Q: The target is the iron-sulfur cluster assembly protein CyaY from Myxococcia: MAASKYRERARQTMTAIVSAFDDVDADDVDVEEAGDVIHLRFRGGSRCVINTQSPVEQIWLAGEGRGWHFSYDETHGKWVSDKDSDEELFAVIARITKNAVSIDLTF

The starting binder is a nanobody, numbered sequentially along its chain: QVQLQESGGGLVQAGGSLRLSCVASGRIFGINDAVWFRQAPGKERKFVAAIIDGGTKYAESVKGRFTISRDNAKNTVHLQMNSLKPEDTAVYYCHSFIYSLADVYWGKGTQVTVSS

A model of the two together, with the target as the first chain:
């Protein structure tokens, strides 16, 4: 029951991440989705990776030399970092993208 | 170029122990997050253990018998497997998140065979 809810939410979330870049020039951000992984490659050489982790029901993200482990907050309908509940998954991606290529993402 | 290589598998009698290692080669500053999975013949890959900054997690079937650990001076993750049972027989795979590279990696697997 919980595992199937996680899978559907994670799938929807990964789709939303890729879709946020639909109108972004590939020369600014190259987006590659393969299975459970999204790679973002920014102009200038920096990168961000997002990966679903079903066994712990999380989404893991690495970027800017750091890592985040997001769990779904049922009450607020958001993926929040296990170390800082003020850090939400889409906001972190938007911040990394803004820092790397000065593009404002809308999810 | 980063590669993960598992080692330490082999044939062992039930009740025995093995220690698996997963070593990352290349220019990195440690393995940050790691997961061990296993896959028995004809079955789906299953979670065994994970290690992250916030701690460790284990599949119920291995709790108390297996211990995951990390030695980032050597870019290595270990799985100590004690009190092995025939049902632990599988290929064991290391899956790693390396923050400095913003990427994920899989090893090629190492065979563990536990005879009764």
């Amino acid at each position: 029951m919980a595992a199937s809810k996680y899978r559907e939410r994670a799938r929807q979330t990964m789709t939303a991440i890729v879709s946020a870049f639909d109108d972004v020039d590939a020369d600014d951000v190259d987006v590659e989705e393969a299975g459970d992984v999204i790679h973002l490659r920014f102009r200038g050489g920096s990168r961000c990776v997002i990966n679903t982790q079903s066994p712990v029901e999380q989404i893991w993200l690495a970027g800017e030399g750091r890592g985040w482990h997001f769990s779904y907050d049922e009450t607020h309908g958001k993926w929040v970092s296990d170390k800082d509940s003020d850090e939400e998954l889409f906001a972190v991606i938007a911040r990394i993208t803004k820092n790397a290529v000065s593009i404002d993402l809308t999810f | 170029q980063v590669q993960l290589q598992e080692s330490g598998g082999g044939l062992v009698q039930a009740g025995g122990s093995l220690r698996l290692s997963c070593v990352a080669s290349g220019r990195i500053f440690g393995i940050n997050d790691a997961v061990w999975f296993r896959q028995a013949p004809g079955k789906e890959r299953k979670f065994v253990a994970a290690i992250i900054d916030g701690g460790t997690k284990y599949a119920e079937s291995v709790k108390g018998r297996f211990t995951i650990s990390r030695d980032n001076a050597k870019n290595t993750v270990h799985l100590q497997m004690n009190s092995l049972k025939p049902e632990d027989t599988a290929v064991y795979y290391c899956h790693s998140f390396i923050y400095s590279l913003a990427d994920v990696y899989w090893g090629k697997g190492t065979q563990v065979t536990v005879s009764s």

A: Every structure and outcome here is a prediction, and none comes from a binding measurement.

Q: What does I52T+G54T do in the binder's CDR2?

A: The modelled interface improves. T52 keeps the isoleucine's contacts with target W60 and H69. Where G54 only grazed target K83, T54 rests against D82 and K83 and hydrogen-bonds to D82, probably using its hydroxyl. Binder K57 also gains a hydrogen bond to the backbone of target P55. The swaps share the credit, and this design becomes the parent sequence.

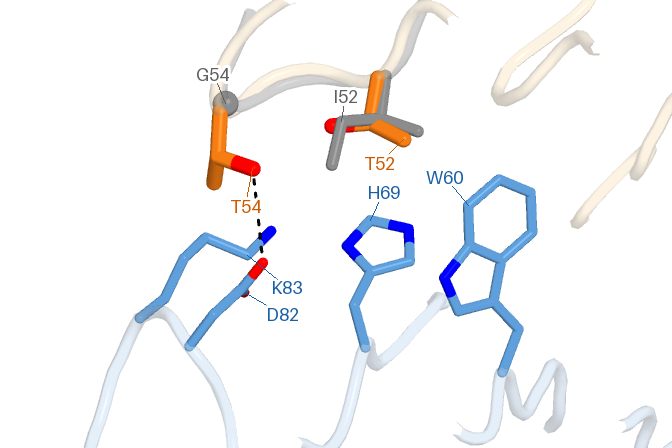
I52T+G54T beside target W60, H69, D82 and K83, with old side chains gray, new ones orange and target residues blue. These views use one predicted model apiece and draw its polar contacts as dashes; a bond that most other predictions lack is treated as absent in the text.

Q: What about T52N+K57R, also in CDR2?

A: The modelled interface deteriorates sharply. N52 still meets target H69 but leaves W60, and R57 stays against target V56 without the lysine's bond to P55. Binder framework residue F47 picks up V56, while binder V104 loses target V37. Keeping polarity and charge seems insufficient when the shapes change. The parent sequence stays.

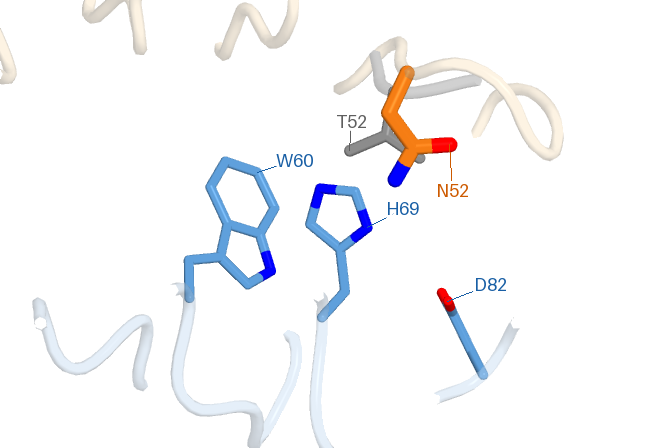
T52N with target W60, H69 and D82.

Q: How does V35L+F97L, in CDR1 and CDR3, fare?

A: It improves the modelled interface. L35 keeps the valine's contact with target W60 and reaches Q53 too. F97 lay across target V49, N51, W60, L61 and A62, whereas L97 retains only W60 and A62, and binder H95 loses its hydrogen bond to N51. Those losses make the gain hard to explain, though the leucines may fit more comfortably around the tryptophan. Both join the parent sequence.

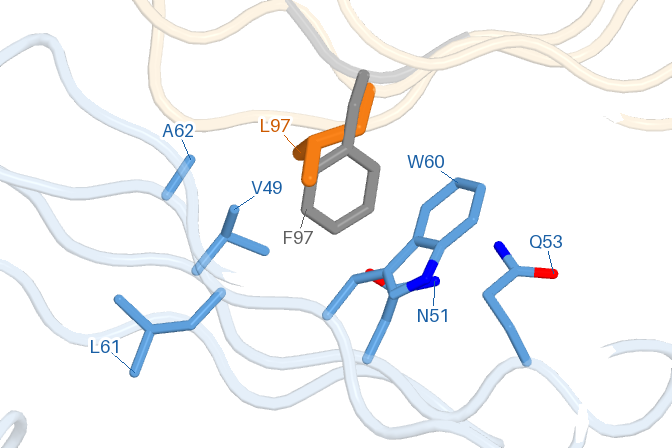
F97L among target V49, N51, Q53, W60, L61 and A62.

Q: And L35N+T52H, in CDR1 and CDR2?

A: There is a large deterioration in the modelled interface. N35 hydrogen-bonds to target Q53 but gives up the leucine's packing with Q53 and W60. H52 keeps target W60 and H69 and adds a hydrogen bond to Q58, and binder L97 gains target V49. The new bonds may be poor payment for uncovering part of W60, or the histidine may be too bulky. Neither swap is kept.

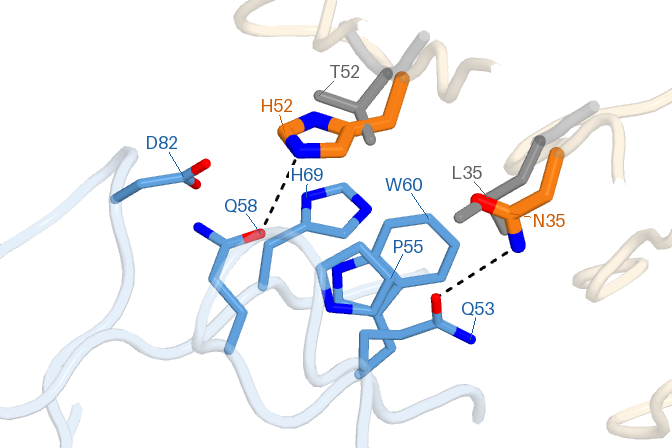
T52H+L35N with target Q53, P55, Q58, W60, H69 and D82.

Q: What comes of L35V+L101K, in CDR1 and CDR3?

A: The modelled interface is essentially unchanged. Back at valine, binder position 35 holds target W60 and loses Q53, while K101, like the leucine, only brushes target R47. Unless the swaps offset each other, neither the extra reach at 35 nor the side chain at 101 matters much here. The parent sequence keeps both leucines.

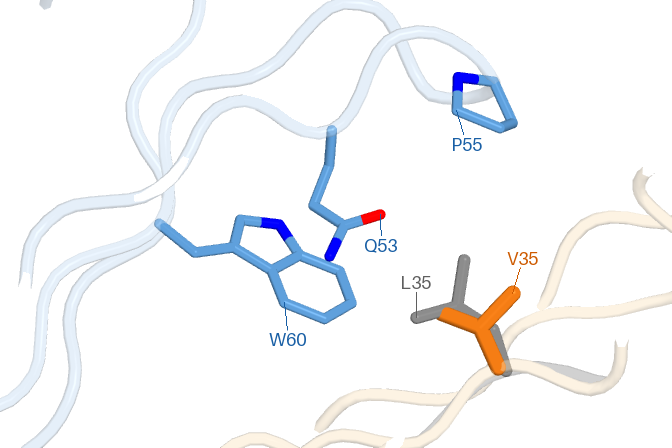
L35V near target Q53, P55 and W60.

Q: What happens with L97M+Y99Q in CDR3?

A: Here the modelled interface improves. M97 adds target V49 and L61 to the leucine's W60 and A62, plausibly because a flexible, unbranched side chain can follow this hydrophobic strand surface. Q99 lies against target R66 and G67 as the tyrosine did, but trades a hydrogen bond to H69 for one to the G67 backbone. Binder A102 also gains target A62. The pair enters the parent sequence, with the credit undivided.

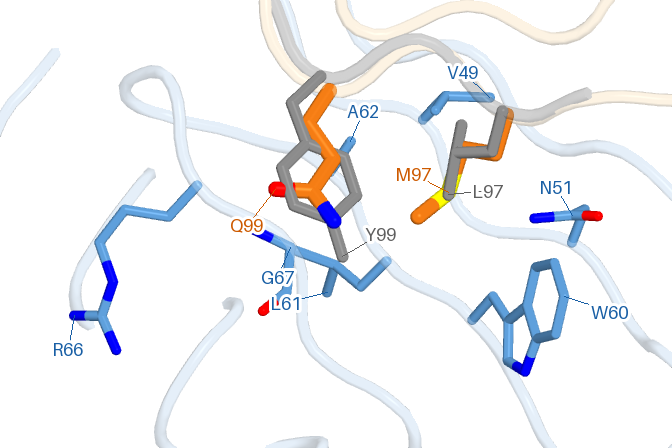
L97M+Y99Q with target V49, N51, W60, L61, A62, R66 and G67.

Q: Where does D53E+L101W, in CDR2 and CDR3, lead?

A: To a modelled interface that deteriorates. E53 preserves the aspartate's salt bridge with target K83, and W101 preserves the backbone hydrogen bond to target R47, which needs no particular side chain. With the same contacts before and after, the cause is unclear. The parent sequence stands.

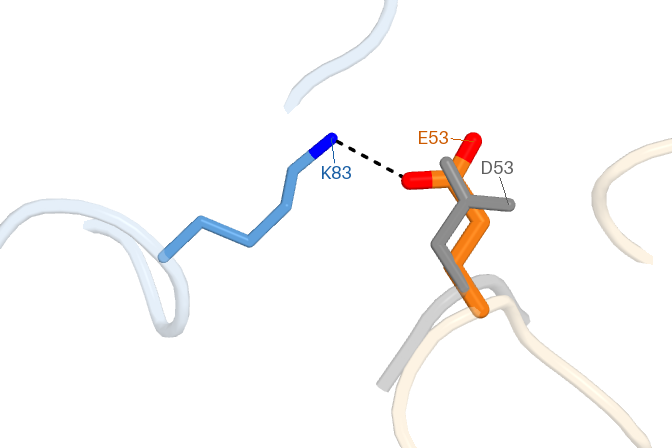
D53E beside target K83.

Q: What does A50Y+V104T do, in CDR2 and CDR3?

A: The modelled interface deteriorates badly. Y50 presses against target V56, which the alanine scarcely reached, but binder K57 loses that same residue. T104 keeps the valine's contact with target N51 and loses V37. Binder T54 also loses its packing with target D82, and binder A102 its contact with target C48. The tyrosine may crowd its neighbours, and a hydroxyl may suit V37 less than a methyl does. Both swaps are dropped.

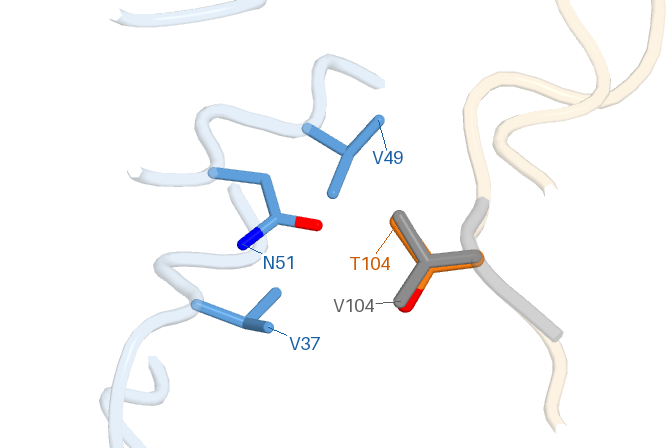
V104T with target V37, V49 and N51.

Q: And if V104T comes with a different CDR2 swap, as K57L+V104T?

A: Again the modelled interface deteriorates steeply. L57 touches target V56 but loses the lysine's packing and hydrogen bond with P55, a bond no leucine side chain can make. T104 once more keeps target N51 without V37, and binder A102 leaves target C48, although binder D103 gains a salt bridge with target R47. The repetition casts suspicion on V104T without isolating it. The parent sequence is retained.

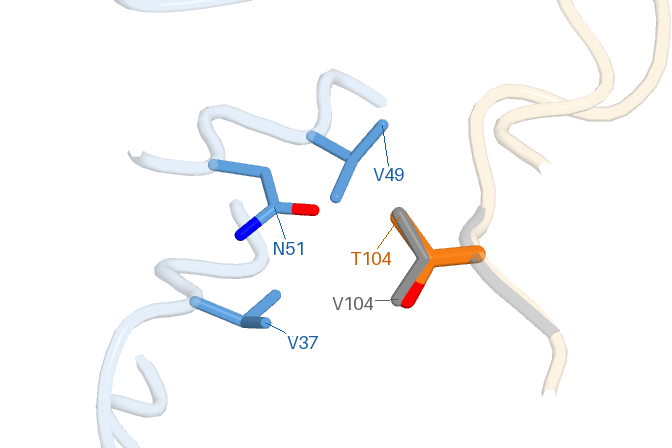
V104T, from the K57L+V104T trial, near target V37, V49 and N51.

Q: How about D33Y+A102V, in CDR1 and CDR3?

A: The deterioration of the modelled interface is large. Y33 stays against target W60 and H69 and reaches D82, hydrogen-bonding there instead of to H69. Binder T52 trades target W60 and H69 for V56, and binder T54 loses its bond to D82, so the ring seems to displace CDR2. V102 adds target V49 to the alanine's R47, C48 and A62, but the pair is not kept.

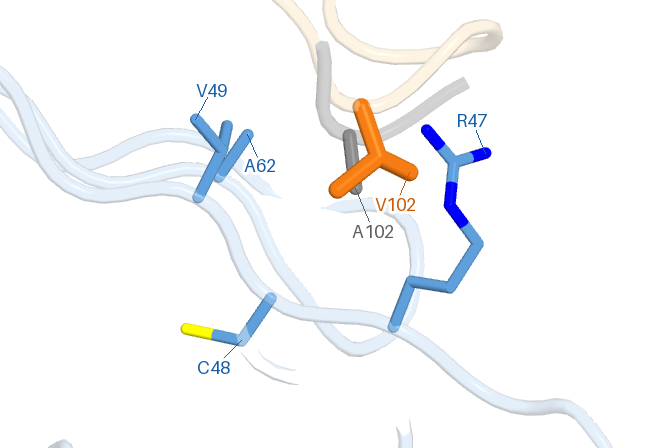
A102V among target R47, C48, V49 and A62.

Q: What is the result of L35I+D103Q, in CDR1 and CDR3?

A: The modelled interface deteriorates. I35 touches target W60 but no longer Q53. Q103 loses the aspartate's hydrogen bond to target H39 and only skims H39, R47 and V49, while binder L101 loses its backbone bond to R47. Valine at 35 also gave up Q53, in a trial with little change, so removing the acid near a histidine and an arginine is the likelier cause. The parent sequence holds.

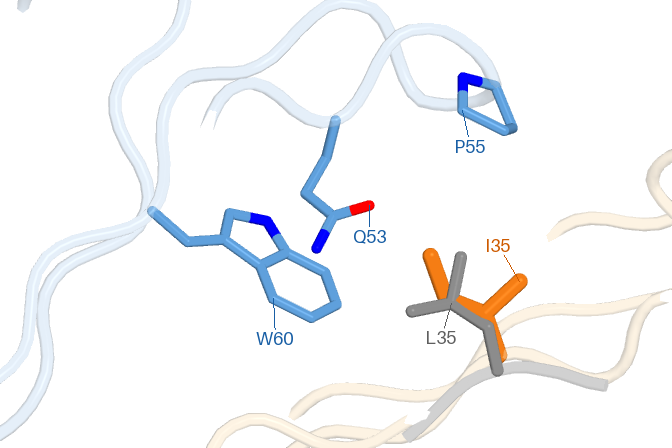
L35I near target Q53, P55 and W60.

Q: What about T54N+V104H, in CDR2 and CDR3?

A: The modelled interface deteriorates severely, and the binder has no reliable placement, so the new contacts cannot be read. The swaps remove the threonine that met target D82 and K83 and the valine that met target V37 and N51. Either small, branched side chain might be hard to replace. Neither swap goes forward.

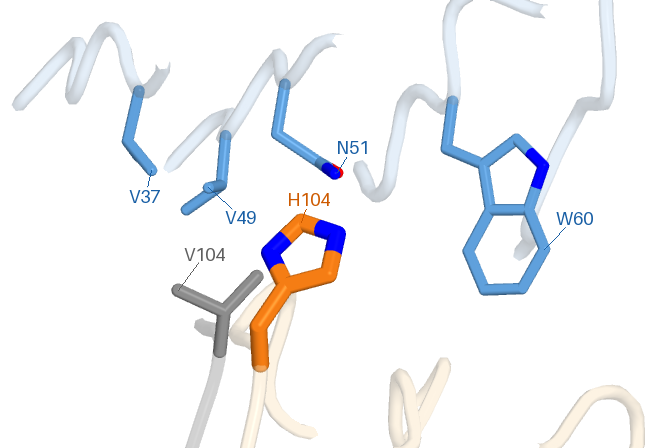
V104H with target V37, V49, N51 and W60.

Q: And L35P+Q99L, in CDR1 and CDR3?

A: This brings a major deterioration of the modelled interface, and how the chains meet is again uncertain. L35 had covered target Q53 and W60, and Q99 had lain along target R66 and G67, bonding to the G67 backbone. Proline could distort the binder's strand, and a leucine side chain cannot hydrogen-bond, but both explanations are inferences. The parent sequence remains.

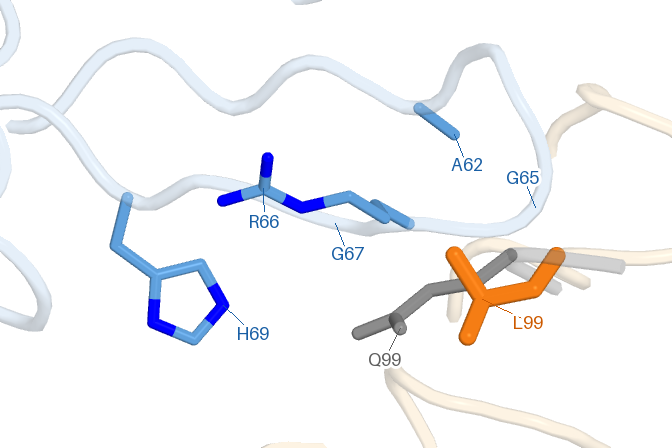
Q99L with target A62, G65, R66, G67 and H69.

Q: How does A50V+K57D play out in CDR2?

A: It makes the modelled interface deteriorate. V50 meets target W60, where the alanine only grazed V56. D57 has no stable contact with the target, forfeiting the lysine's hold on P55 and V56. A short carboxylate has neither the reach nor the donor group for a backbone carbonyl, which may explain the loss. The pair is set aside.

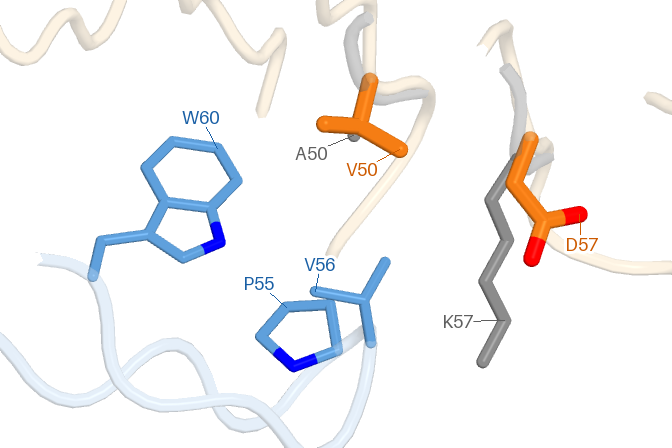
K57D+A50V near target P55, V56 and W60.

Q: What follows from L101Y+D103N in CDR3?

A: A deterioration in the modelled interface. Y101 only brushes target R47, without the leucine's backbone hydrogen bond. N103 loses the bond to target H39 and sits loosely by H39, R47 and V49, just as glutamine did. Asparagine nearly matches aspartate in shape, which suggests that the charge matters, although the tyrosine may contribute. The parent sequence is unaltered.

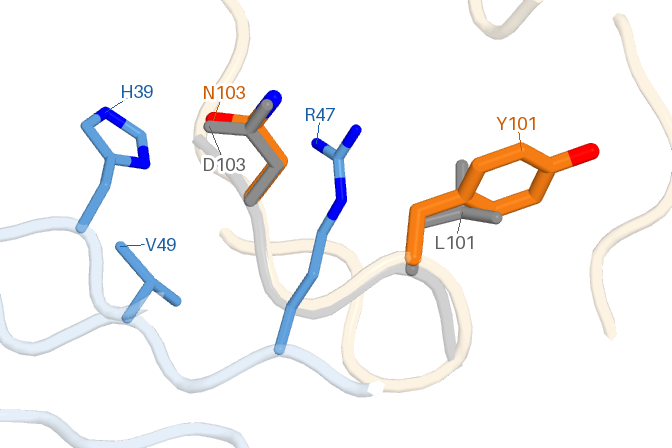
D103N+L101Y beside target H39, R47 and V49.

Q: What does K57Y+A102L do, in CDR2 and CDR3?

A: The modelled interface deteriorates greatly. Y57 keeps target V56 but loses P55 and its hydrogen bond. L102 retains target R47 and A62 and exchanges C48 for V49. Binder M97 shifts from target L61 and A62 to N51, and binder Q99 leaves target R66, despite new packing of binder D53 with target K83 and binder D103 with target H39. Extra bulk at 102 may push CDR3 out of position. Both swaps are discarded.

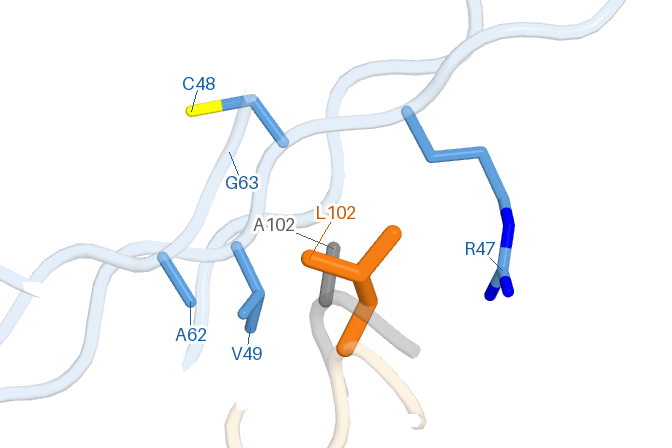
A102L among target R47, C48, V49, A62 and G63.

Q: And T52E+T54Y in CDR2?

A: The modelled interface suffers a large deterioration. E52 keeps target W60, loses H69 and brings a negative charge near target D82, which probably repels it. Y54 still lies against D82 and K83 but lacks the threonine's hydrogen bond. Binder D53 gains packing with K83, while binder A102 loses target C48. The parent sequence stays as it is.

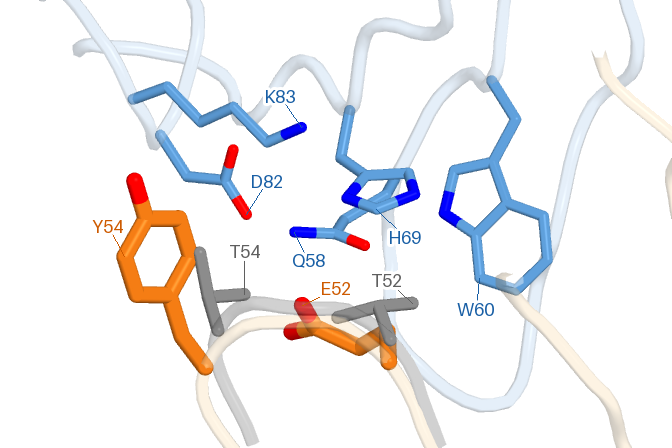
T52E+T54Y with target Q58, W60, H69, D82 and K83.

Q: Which design is best overall?

A: The one carrying V35L+I52T+G54T+F97M+Y99Q. Its modelled interface is confidently predicted and greatly improved over the start.

Its sequence is: QVQLQESGGGLVQAGGSLRLSCVASGRIFGINDALWFRQAPGKERKFVAAITDTGTKYAESVKGRFTISRDNAKNTVHLQMNSLKPEDTAVYYCHSMIQSLADVYWGKGTQVTVSS

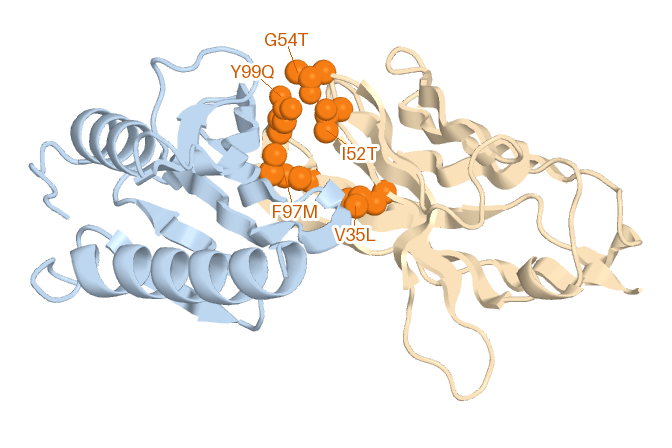
The whole final complex, with the target pale blue, the binder pale orange and side chains that differ from the start as orange spheres.

Q: What does this target want from a binder?

A: The predictions favor close cover of target W60 and the strand surface around it, though paired swaps leave each position's role partly inferred. That means an aliphatic residue at binder 35, leucine or perhaps valine, flexible methionine at 97 and compact threonine at 52. Nearby, the favored design keeps a small alanine at 102, valine at 104 against target V37, and framework F37 and F47 against target P55.

Around that centre, the predictions favor well-placed polar partners. Binder D33 meets target H69, D53 meets K83, T54 meets D82, H95 meets Q53 and D103 meets H39, while binder K57 and Q99 bond to the target backbone at P55 and G67. Binder 101 contributes mainly through its backbone.

They disfavor designs with added bulk at binder 33, 50 or 102, proline or asparagine at 35, a neutral amide at 103, a polar residue at 104, or an acid at 52 beside target D82. Every replacement tried for binder K57 loses the bond to target P55, and new contacts seldom appear to help when they displace existing ones.